# A Nanobody on a DUF3347 Domain: Side-Chain Chemistry at a Loop-Rich Surface

The target was a DUF3347 domain-containing protein from an unclassified *Bacteriovorax*. The binder was a nanobody, a single antibody domain. Its structures and the outcomes below were all computed; none was measured in an assay. Residues are numbered sequentially along each chain, not by an antibody scheme.

Target sequence: MKKILVLIILGFSIFAKEAVDPKTKKLLIKSLETNEKLHESYFSYDVKKVVDVKKDLVKSLTKVEHKKIKPIIKNAIKYLKKIANSNSRDDNNKYYHFANVYLIRVINKFDLGEKYQAYYCPMVRKKWIQDISKKEKVHNPYDPTMPHCGGRL

Starting nanobody: QVQLVESGGGLVQAGDSLRLSCAASGRTLSDYNTAWFRQAPGKEREFVAAISSINGFTYYADSVRGRFTISKDNAKNTVNLRMNSLKSEDTAIYYCAAVPADPDSGKPISRKDIYWGQGTQVTVSS

Structure prediction before any mutation:
């Protein structure tokens, strides 16, 4: 008389993120910290500061050599490089939005922790990333007349 | 040229429910992202809730999450806000807003692209 105990393992998430090596994870988290500063630079919108912080973010992202992530990052860098002092805010907003679309693909596919998450406001039709550990309200970087429009994706 | 008219406001007691409606004319709301905003006396207008026309995703201010529900009724060409468990701090003029839903997201939005209703008063007494 042998009773067979069958253990059923449940709880696989169909949205489980792929792990990354510690070096790549550290580089990406530093890039997301720099992107938080870029997000904040939009609040009072000093275009010289926006461009300076954007250069720091490009420099940080360029260090990422991961086979699956680097092609995505190249697209984010392409749009970040279009942000310029001579552009209108609307054009710089557009380029920042497209850069964020590609960075959001990275944070959605790979395990970078929970601190930085994607946000969207359909009233500006643009996405961004911000730090969820702040107790502050949602801060839309694109339109100073509706700074609290949006939500976590 | 969409025109927006809010209705359903009124005086209610704390803990009550209320349903606001925003009727659109001139255009079908299926072509627009829509939202509710509110403004209490002496305060800035603040975001309440939005719904994307493209994918139907909903977005809520933290102060209303779990209590308010935004929805569309395409047959009636309305966007609605169901407000449950109302609090005195929900007292405000509630505004409906719409912007064109553009599949090429990222185009600039100017103030001229935002259509606003005239608002409906909600007053929550304790």
């Amino acid at each position: 008389m042998k009773k067979i105990l069958v253990l059923i393992i449940l709880g696989f998430s169909i949205f489980a993120k792929e792990a990354v090596d510690p070096k790549t994870k550290k580089l990406l988290i530093k890039s997301l910290e720099t992107n938080e500063k870029l997000h904040e630079s939009y609040f009072s919108y000093d275009v010289k500061k926006v461009v300076d912080v954007k250069k720091d973010l490009v420099k940080s992202l360029t260090k990422v050599e991961h086979k699956k992530i680097k092609p995505i990052i190249k697209n984010a860098i392409k749009y970040l490089k279009k942000i310029a002092n001579s552009n209108s805010r609307d054009d710089n907003n557009k380029y920042y939005h497209f850069a964020n679309v590609y960075l959001i693909r990275v944070i959605n596919k790979f395990d970078l922790g929970e601190k930085y998450q994607a946000y969207y406001c359909p009233m500006v039709r643009k996405k961004w990333i911000q730090d969820i550990s702040k107790k502050e309200k949602v801060h839309n970087p694109y339109d100073p007349t509706m700074p609290h429009c949006g939500g976590r994706l | 040229q969409v025109q927006l008219v809010e209705s359903g406001g009124g005086l209610v007691q704390a803990g009550d429910s209320l349903r606001l409606s925003c009727a659109a004319s001139g255009r079908t709301l299926s072509d627009y992202n829509t939202a509710w905003f509110r403004q209490a006396p002496g305060k800035e207008r603040e975001f309440v809730a939005a719904i994307s026309s493209i994918n139907g995703f909903t977005y809520y201010a933290d102060s209303v999450r779990g209590r308010f529900t935004i929805s569309k009724d395409n047959a009636k060409n309305t966007v609605n806000l169901r407000m449950n468990s109302l609090k005195s701090e929900d007292t405000a003029i509630y505004y409906c807003a719409a912007v064109p839903a553009d599949p090429d997201s990222g185009k600039p939005i100017s103030r001229k692209d935002i259509y606003w209703g005239q608002g409906t008063q909600v007053t929550v007494s304790s």

In the starting model, the nanobody sat mainly on target loops. The side chain of N33 in CDR1 hydrogen-bonded to the backbone of the target's P122, and A50 and Y59 in CDR2 lay against the same proline. A35 and V99 met the target's M123. The framework also took part, with F37 against M146 and F47 against H148 and C149. In CDR3, the backbone of P100 hydrogen-bonded to the target's R125, while D102 formed a salt bridge with that arginine. Farther along, I109 touched V124 and R125, P108 met D90, and R111 rested on T145. This design was the first template, the running best against which each mutant was compared.

## 1. A98F

The first mutant carried A98F, in CDR3. The short version for this substitution: likely worse binding. The template was kept. A98 had only grazed the target's M123, and F98 did no more. The contacts therefore do not explain the result, though the much larger phenylalanine may have fitted poorly beside V99.

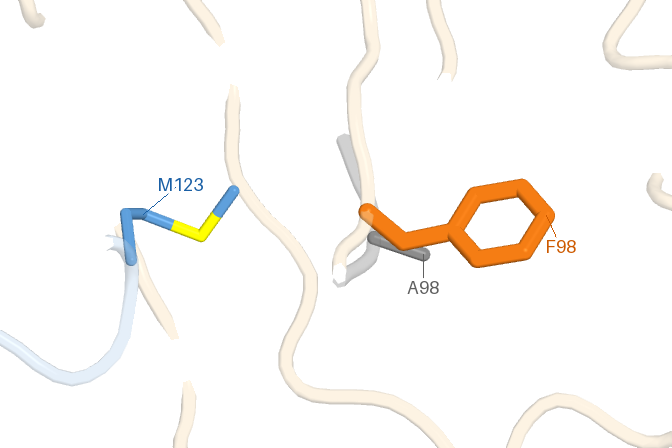
The A98F substitution near the target's M123, with the old side chain gray, the new one orange and the target residue blue. In every panel, a dashed line is a polar contact in that particular model; the text goes by what most predictions agree on, which may be fewer bonds.

## 2. P100E and R111L

This mutant combined P100E and R111L, both in CDR3. Curator's note: with the pair in place, the binder plausibly bound the target far worse, and the template stayed. P100 had supplied a backbone hydrogen bond to the target's R125, and R111 had lain against T145. The mutant's placement was too uncertain to read new contacts. Leucine lacks arginine's charge, but the effects of the two substitutions cannot be separated.

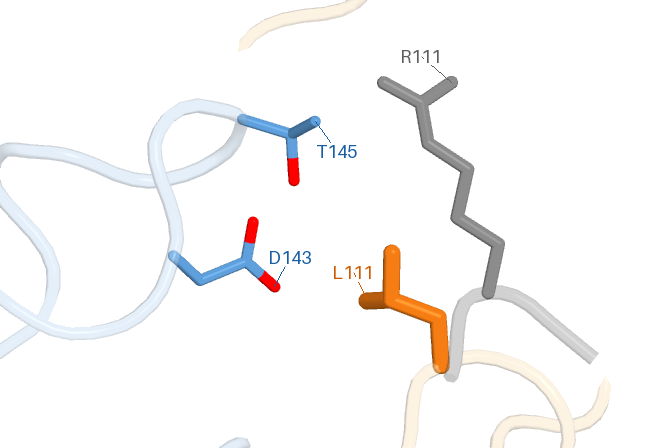
The R111L substitution, with the target's D143 and T145.

## 3. A50L, A98I and S105Y

Three substitutions came together: A50L in CDR2, and A98I and S105Y in CDR3. Annotation: in the binder, the set was predicted to weaken binding to the target. The template was kept.

L50 still met P122 and added M123, while I98 only brushed M123, as alanine had. Y105 gained contacts with Y120 and K127, including a backbone hydrogen bond to K127. Elsewhere, V99 reached R125, P108 reached K126, and the backbone of G106 bonded to the target's H97, but Y59 lost Y120. More contact did not bring a better prediction; the added bulk may have carried a cost.

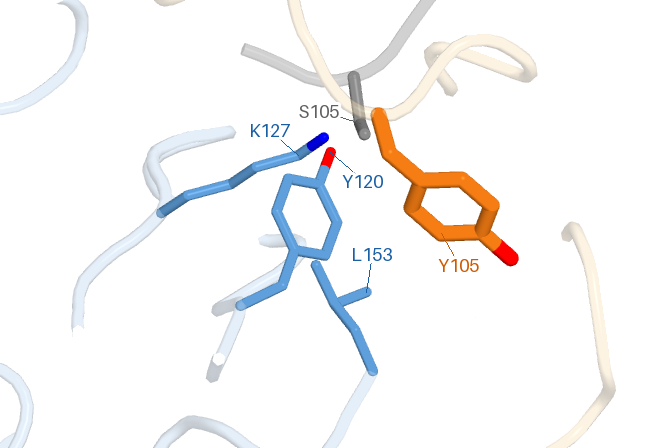
The S105Y substitution with the target's Y120, K127 and L153, the old binder laid onto the new pose.

## 4. D102K, K107L and R111M

The next mutant joined D102K, K107L and R111M in CDR3. When they were modeled together, the complex with the target was predicted to be essentially unaffected, so the template did not change. D102 lost its salt bridge with R125, but the backbone of K102 hydrogen-bonded to that arginine. L107 gave up a faint contact with R125, and M111 kept T145 while adding D143. These gains may have offset the lost charge pairing.

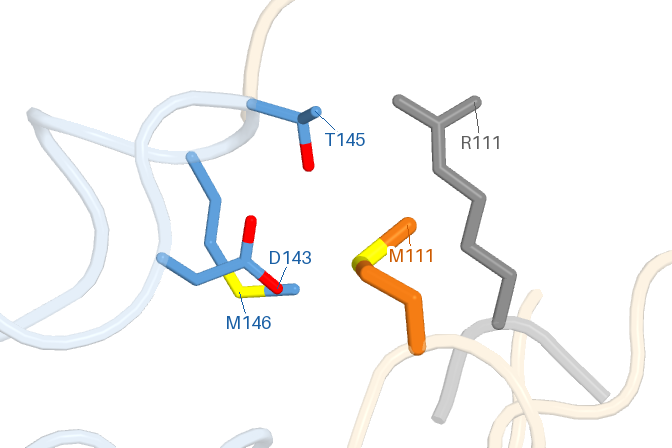
The R111M substitution with the target's D143, T145 and M146.

## 5. K107H

K107H was tested alone. Against the target, this variant was predicted to perform better than the template, and it became the new template. K107 had lightly touched the target's R125, whereas H107 made no steady contact. The benefit therefore did not come from a new contact at this position. Histidine usually carries less positive charge than lysine, which may have eased repulsion near R125.

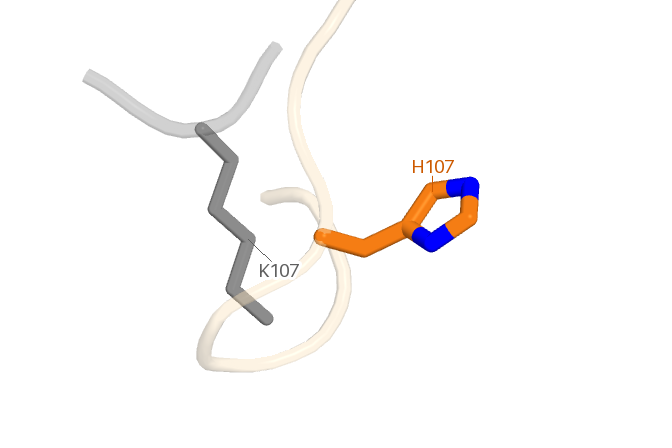
The K107H substitution, the old binder laid onto the new pose, with no target residue close enough to be drawn.

## 6. V99D, D102R and G106D

This mutant changed three CDR3 residues: V99D, D102R and G106D. For the binder in complex with the target, the set was predicted to be a strongly affinity-reducing change, and the template was retained. V99 had rested on M123, D102 had lightly touched R125, and G106 had come near K94. No reliable placement emerged for the replacements. Aspartate at 99 would put charge where valine had met a hydrophobic methionine, a plausible but unisolated cause.

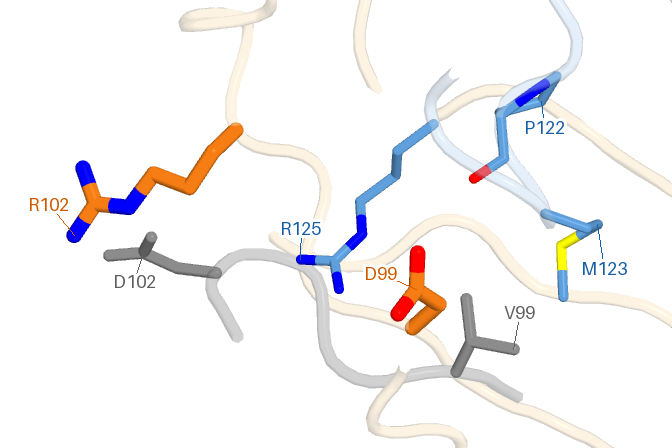
The V99D and D102R substitutions with the target's P122, M123 and R125.

## 7. P108A, I109K and S110P

P108A, I109K and S110P altered three consecutive CDR3 residues. The short version for the trio: likely better binding. All three were carried into the new template.

A108 lost a slight contact with D90, and K109 no longer touched R125. P110 still skimmed D90 and also came near K126. Nearby, the binder's unchanged D113 gained a salt bridge with the target's R125. That pairing of opposite charges may have helped, though no single substitution can be credited.

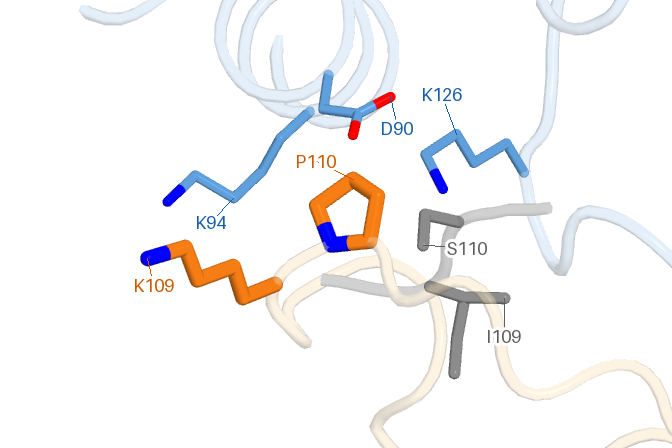
The I109K and S110P substitutions with the target's D90, K94 and K126, the old binder laid onto the new pose.

## 8. V99Y

V99Y was examined by itself. Curator's note: with tyrosine in place, the binder plausibly bound the target far worse, and the template stood. V99 had lain against the target's M123, but the mutant gave no dependable pose from which to read Y99's contacts. Tyrosine is much larger than valine and may not have fitted the space at this position.

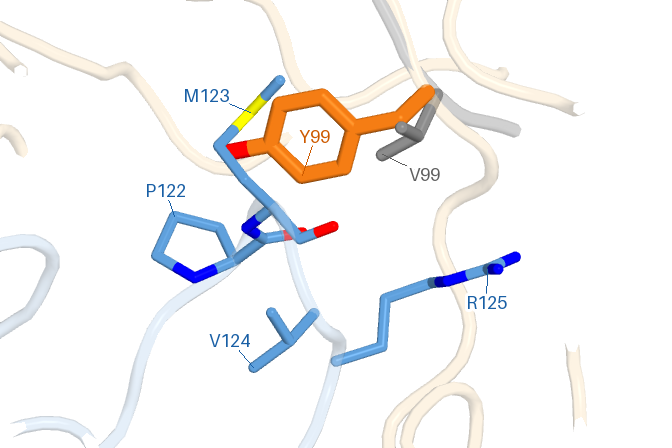
The V99Y substitution with the target's P122, M123, V124 and R125, the variant laid onto the earlier design's pose.

## 9. S105T and P110A

S105T and P110A were introduced together in CDR3. Annotation: in the binder, the pair was predicted to leave binding to the target about as it was. The template was not replaced. T105 lost a passing contact with R125, and A110 kept a light touch on D90 but not on K126. Framework residue D62 gained a salt bridge with the target's K137, yet no clear gain was predicted. Both replacements were small, which may explain why they were tolerated.

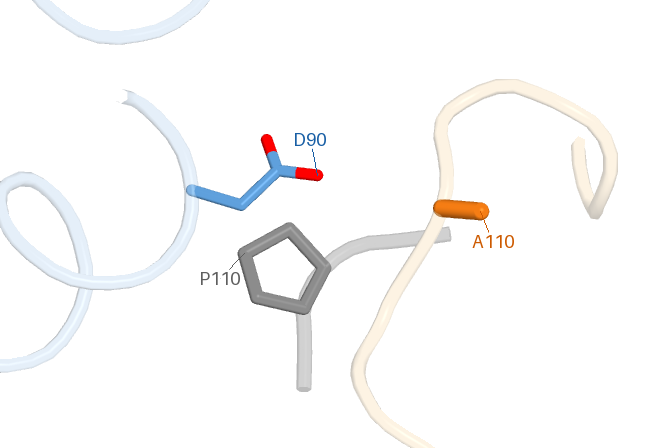
The P110A substitution with the target's D90, the old binder laid onto the new pose.

## 10. P110K

Here P110K was the only substitution. When it was modeled, the complex with the target was predicted to be destabilized, and the template remained in place. P110 had lightly touched D90 and K126; K110 made no steady contact. Lysine's positive charge may have been unwelcome near the target's K126, although nearby D90 carries the opposite charge.

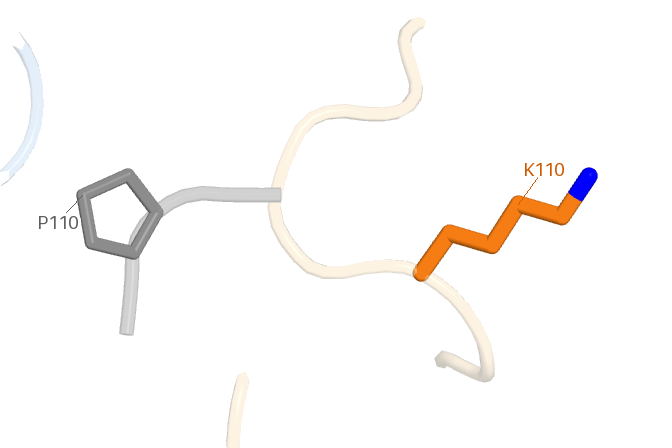
The P110K substitution, the old binder laid onto the new pose, with no target residue close enough to be drawn.

## 11. A97D, P110F and D113W

This mutant contained A97D, P110F and D113W. Against the target, it was predicted to perform far worse than the template, which was kept. D97 met M123 more fully than alanine had, but F110 made no steady contact and W113 lost the salt bridge with R125. The pose also shifted. Losing the acidic partner for R125 may have contributed, although the three effects remain entangled.

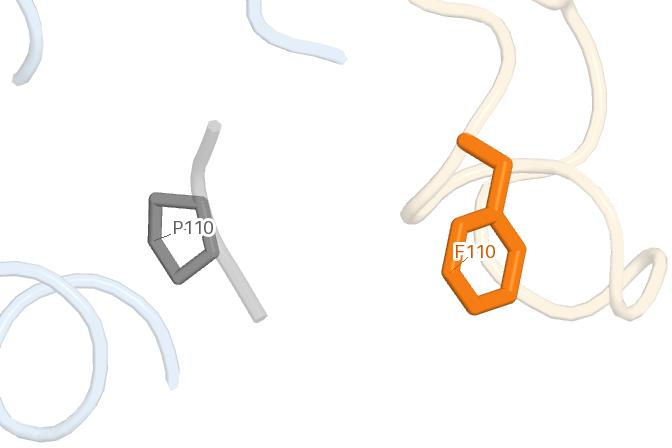
The P110F substitution, the old binder laid onto the new pose, with no target residue close enough to be drawn.

## 12. N33Y, A97V and D113I

N33Y in CDR1 was combined with A97V and D113I in CDR3. For the binder in complex with the target, the set was predicted to be a strongly affinity-reducing change; the template survived. N33 had held the backbone of P122, A97 had skimmed M123, and D113 had paired with R125. The new contacts could not be resolved. Isoleucine cannot replace aspartate's charge, one possible contributor among three.

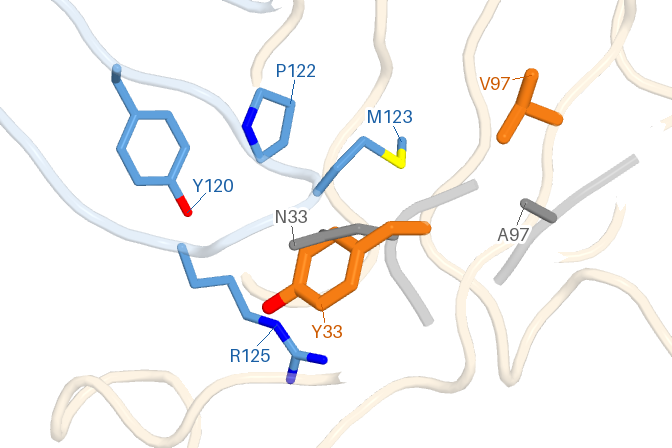
The N33Y and A97V substitutions with the target's Y120, P122, M123 and R125.

## 13. N33V, Y59H and P110F

The substitutions were N33V, Y59H and P110F. The short version for the set: likely far worse binding. The template was unchanged.

V33 touched P122 and M123 but lost the side-chain hydrogen bond to P122's backbone. H59 gained such bonds to the backbones of Y120 and G151, while F110 found no steady partner. The pose shifted, and both P100's backbone bond and D113's salt bridge with R125 disappeared. Valine's inability to replace asparagine's polar contact may have contributed.

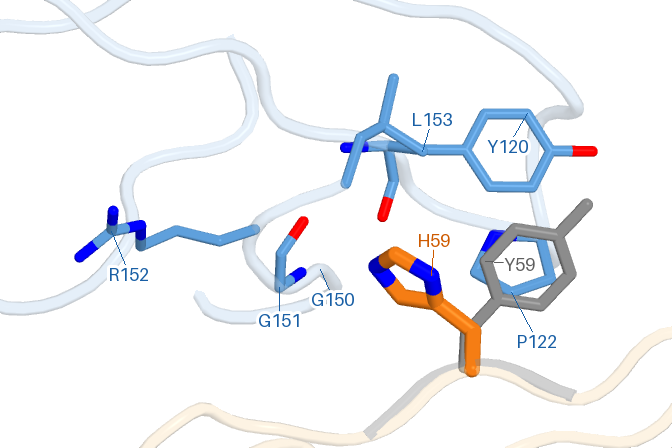
The Y59H substitution with the target's Y120, P122, G150, G151, R152 and L153, the old binder laid onto the new pose.

## 14. Y59P and P110S

Y59P in CDR2 was paired with P110S in CDR3, the latter restoring the starting residue. Curator's note: with both in place, the binder plausibly bound the target better. They entered the new template.

P59 kept P122 and G150 but lost G151, while S110 made no steady contact. Neighboring F57 now met Y120 and P122, and S52 also reached P122. Replacing bulky tyrosine may have made room for F57, but the pair's effects were not separated.

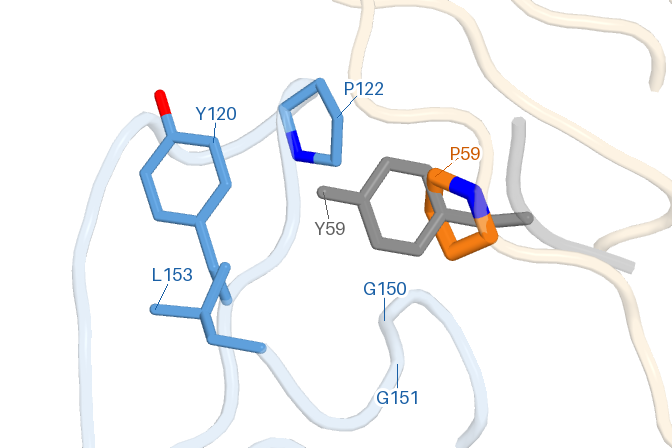
The Y59P substitution with the target's Y120, P122, G150, G151 and L153.

## 15. V99Y, R111K and D113Y

V99Y was combined with R111K and D113Y, all in CDR3. Annotation: in the binder, the set was predicted to weaken binding to the target greatly. The template was retained. V99 had touched M123 and R125, R111 had met D143, and D113 had paired with R125. No trustworthy new pose was available. Tyrosine's size at position 99 is a likely contributor, since V99Y alone had also been predicted to be far worse.

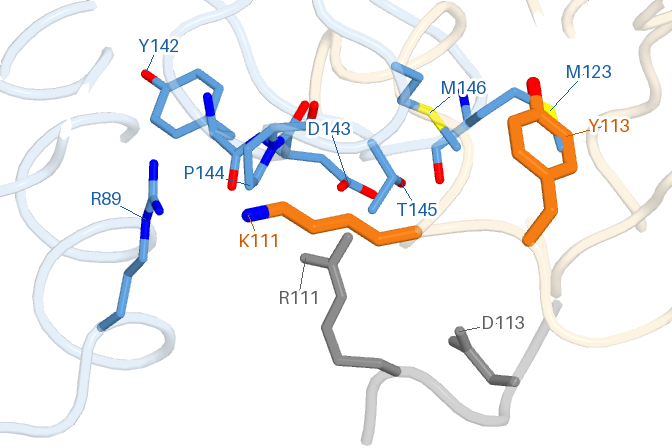
The R111K and D113Y substitutions with the target's R89, M123, Y142, D143, P144, T145 and M146, the variant laid onto the earlier design's pose.

## 16. S52T, K109V and R111S

S52T, K109V and R111S formed this mutant. When they were modeled together, the complex with the target was predicted to be largely unaffected, and the template was kept. T52 still met P122, the backbone of V109 hydrogen-bonded to K126, and S111 only grazed D143 and T145. H107 also gained contact with K94. These additions may have balanced the reduced contact from the shorter serine.

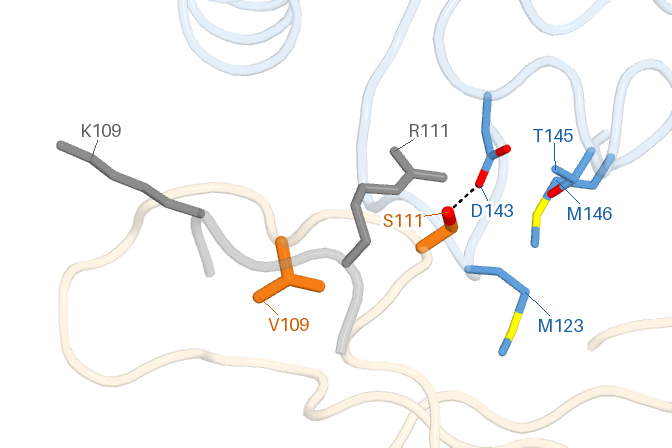
The R111S and K109V substitutions with the target's M123, D143, T145 and M146, the old binder laid onto the new pose.

## The final design and its lessons

The best design was the template set by Y59P and P110S. It differed from the start by Y59P, K107H, P108A and I109K, and was predicted to bind far better.

Final nanobody: QVQLVESGGGLVQAGDSLRLSCAASGRTLSDYNTAWFRQAPGKEREFVAAISSINGFTPYADSVRGRFTISKDNAKNTVNLRMNSLKSEDTAIYYCAAVPADPDSGHAKSRKDIYWGQGTQVTVSS

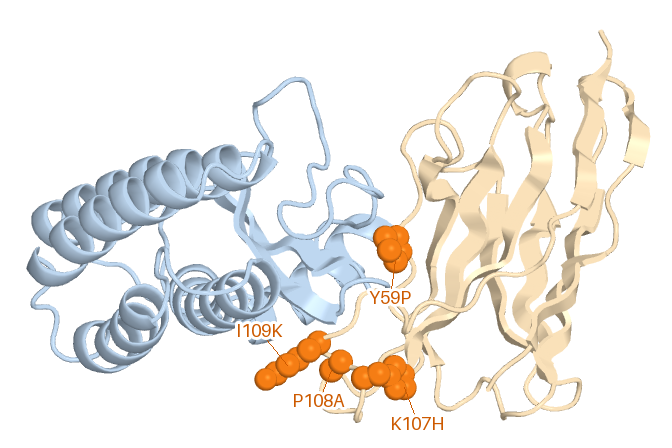
The whole final complex, with the target pale blue, the binder pale orange and the side chains that differ from the start shown as orange spheres.

The predictions favor a binder that covers the target's P122 and M123 while engaging R125 through CDR3. N33 supplied a polar side chain for P122's backbone, and both mutants that replaced it fared far worse, though always alongside other changes. Around it, A50, S52, P59 and F57 formed the CDR2 contact surface. Proline at 59 accompanied broader contact by F57, but its own effect was not isolated.

Valine at 99 is the clearest choice to preserve: tyrosine alone was predicted to be far worse, and the mutant containing aspartate also failed badly. A98 is best kept small, since phenylalanine alone was unfavorable and isoleucine appeared in a weaker combination.

For R125, the predictions favor keeping P100's backbone contact and an acidic side chain at 113. Every mutant that replaced D113 was predicted to be far worse, but none tested it alone. D102 seems less essential, because its lysine replacement was tolerated in combination. Histidine is favored over lysine at 107.

Position 110 favors a small side chain: alanine and serine occurred in tolerated or improved combinations, lysine alone was unfavorable, and phenylalanine appeared only in much weaker mutants. Position 111 is more permissive, with methionine and serine both tolerated in combinations. Above all, extra contact is not sufficient; the predictions favor side chains that suit their surroundings without crowding or losing key polar partners.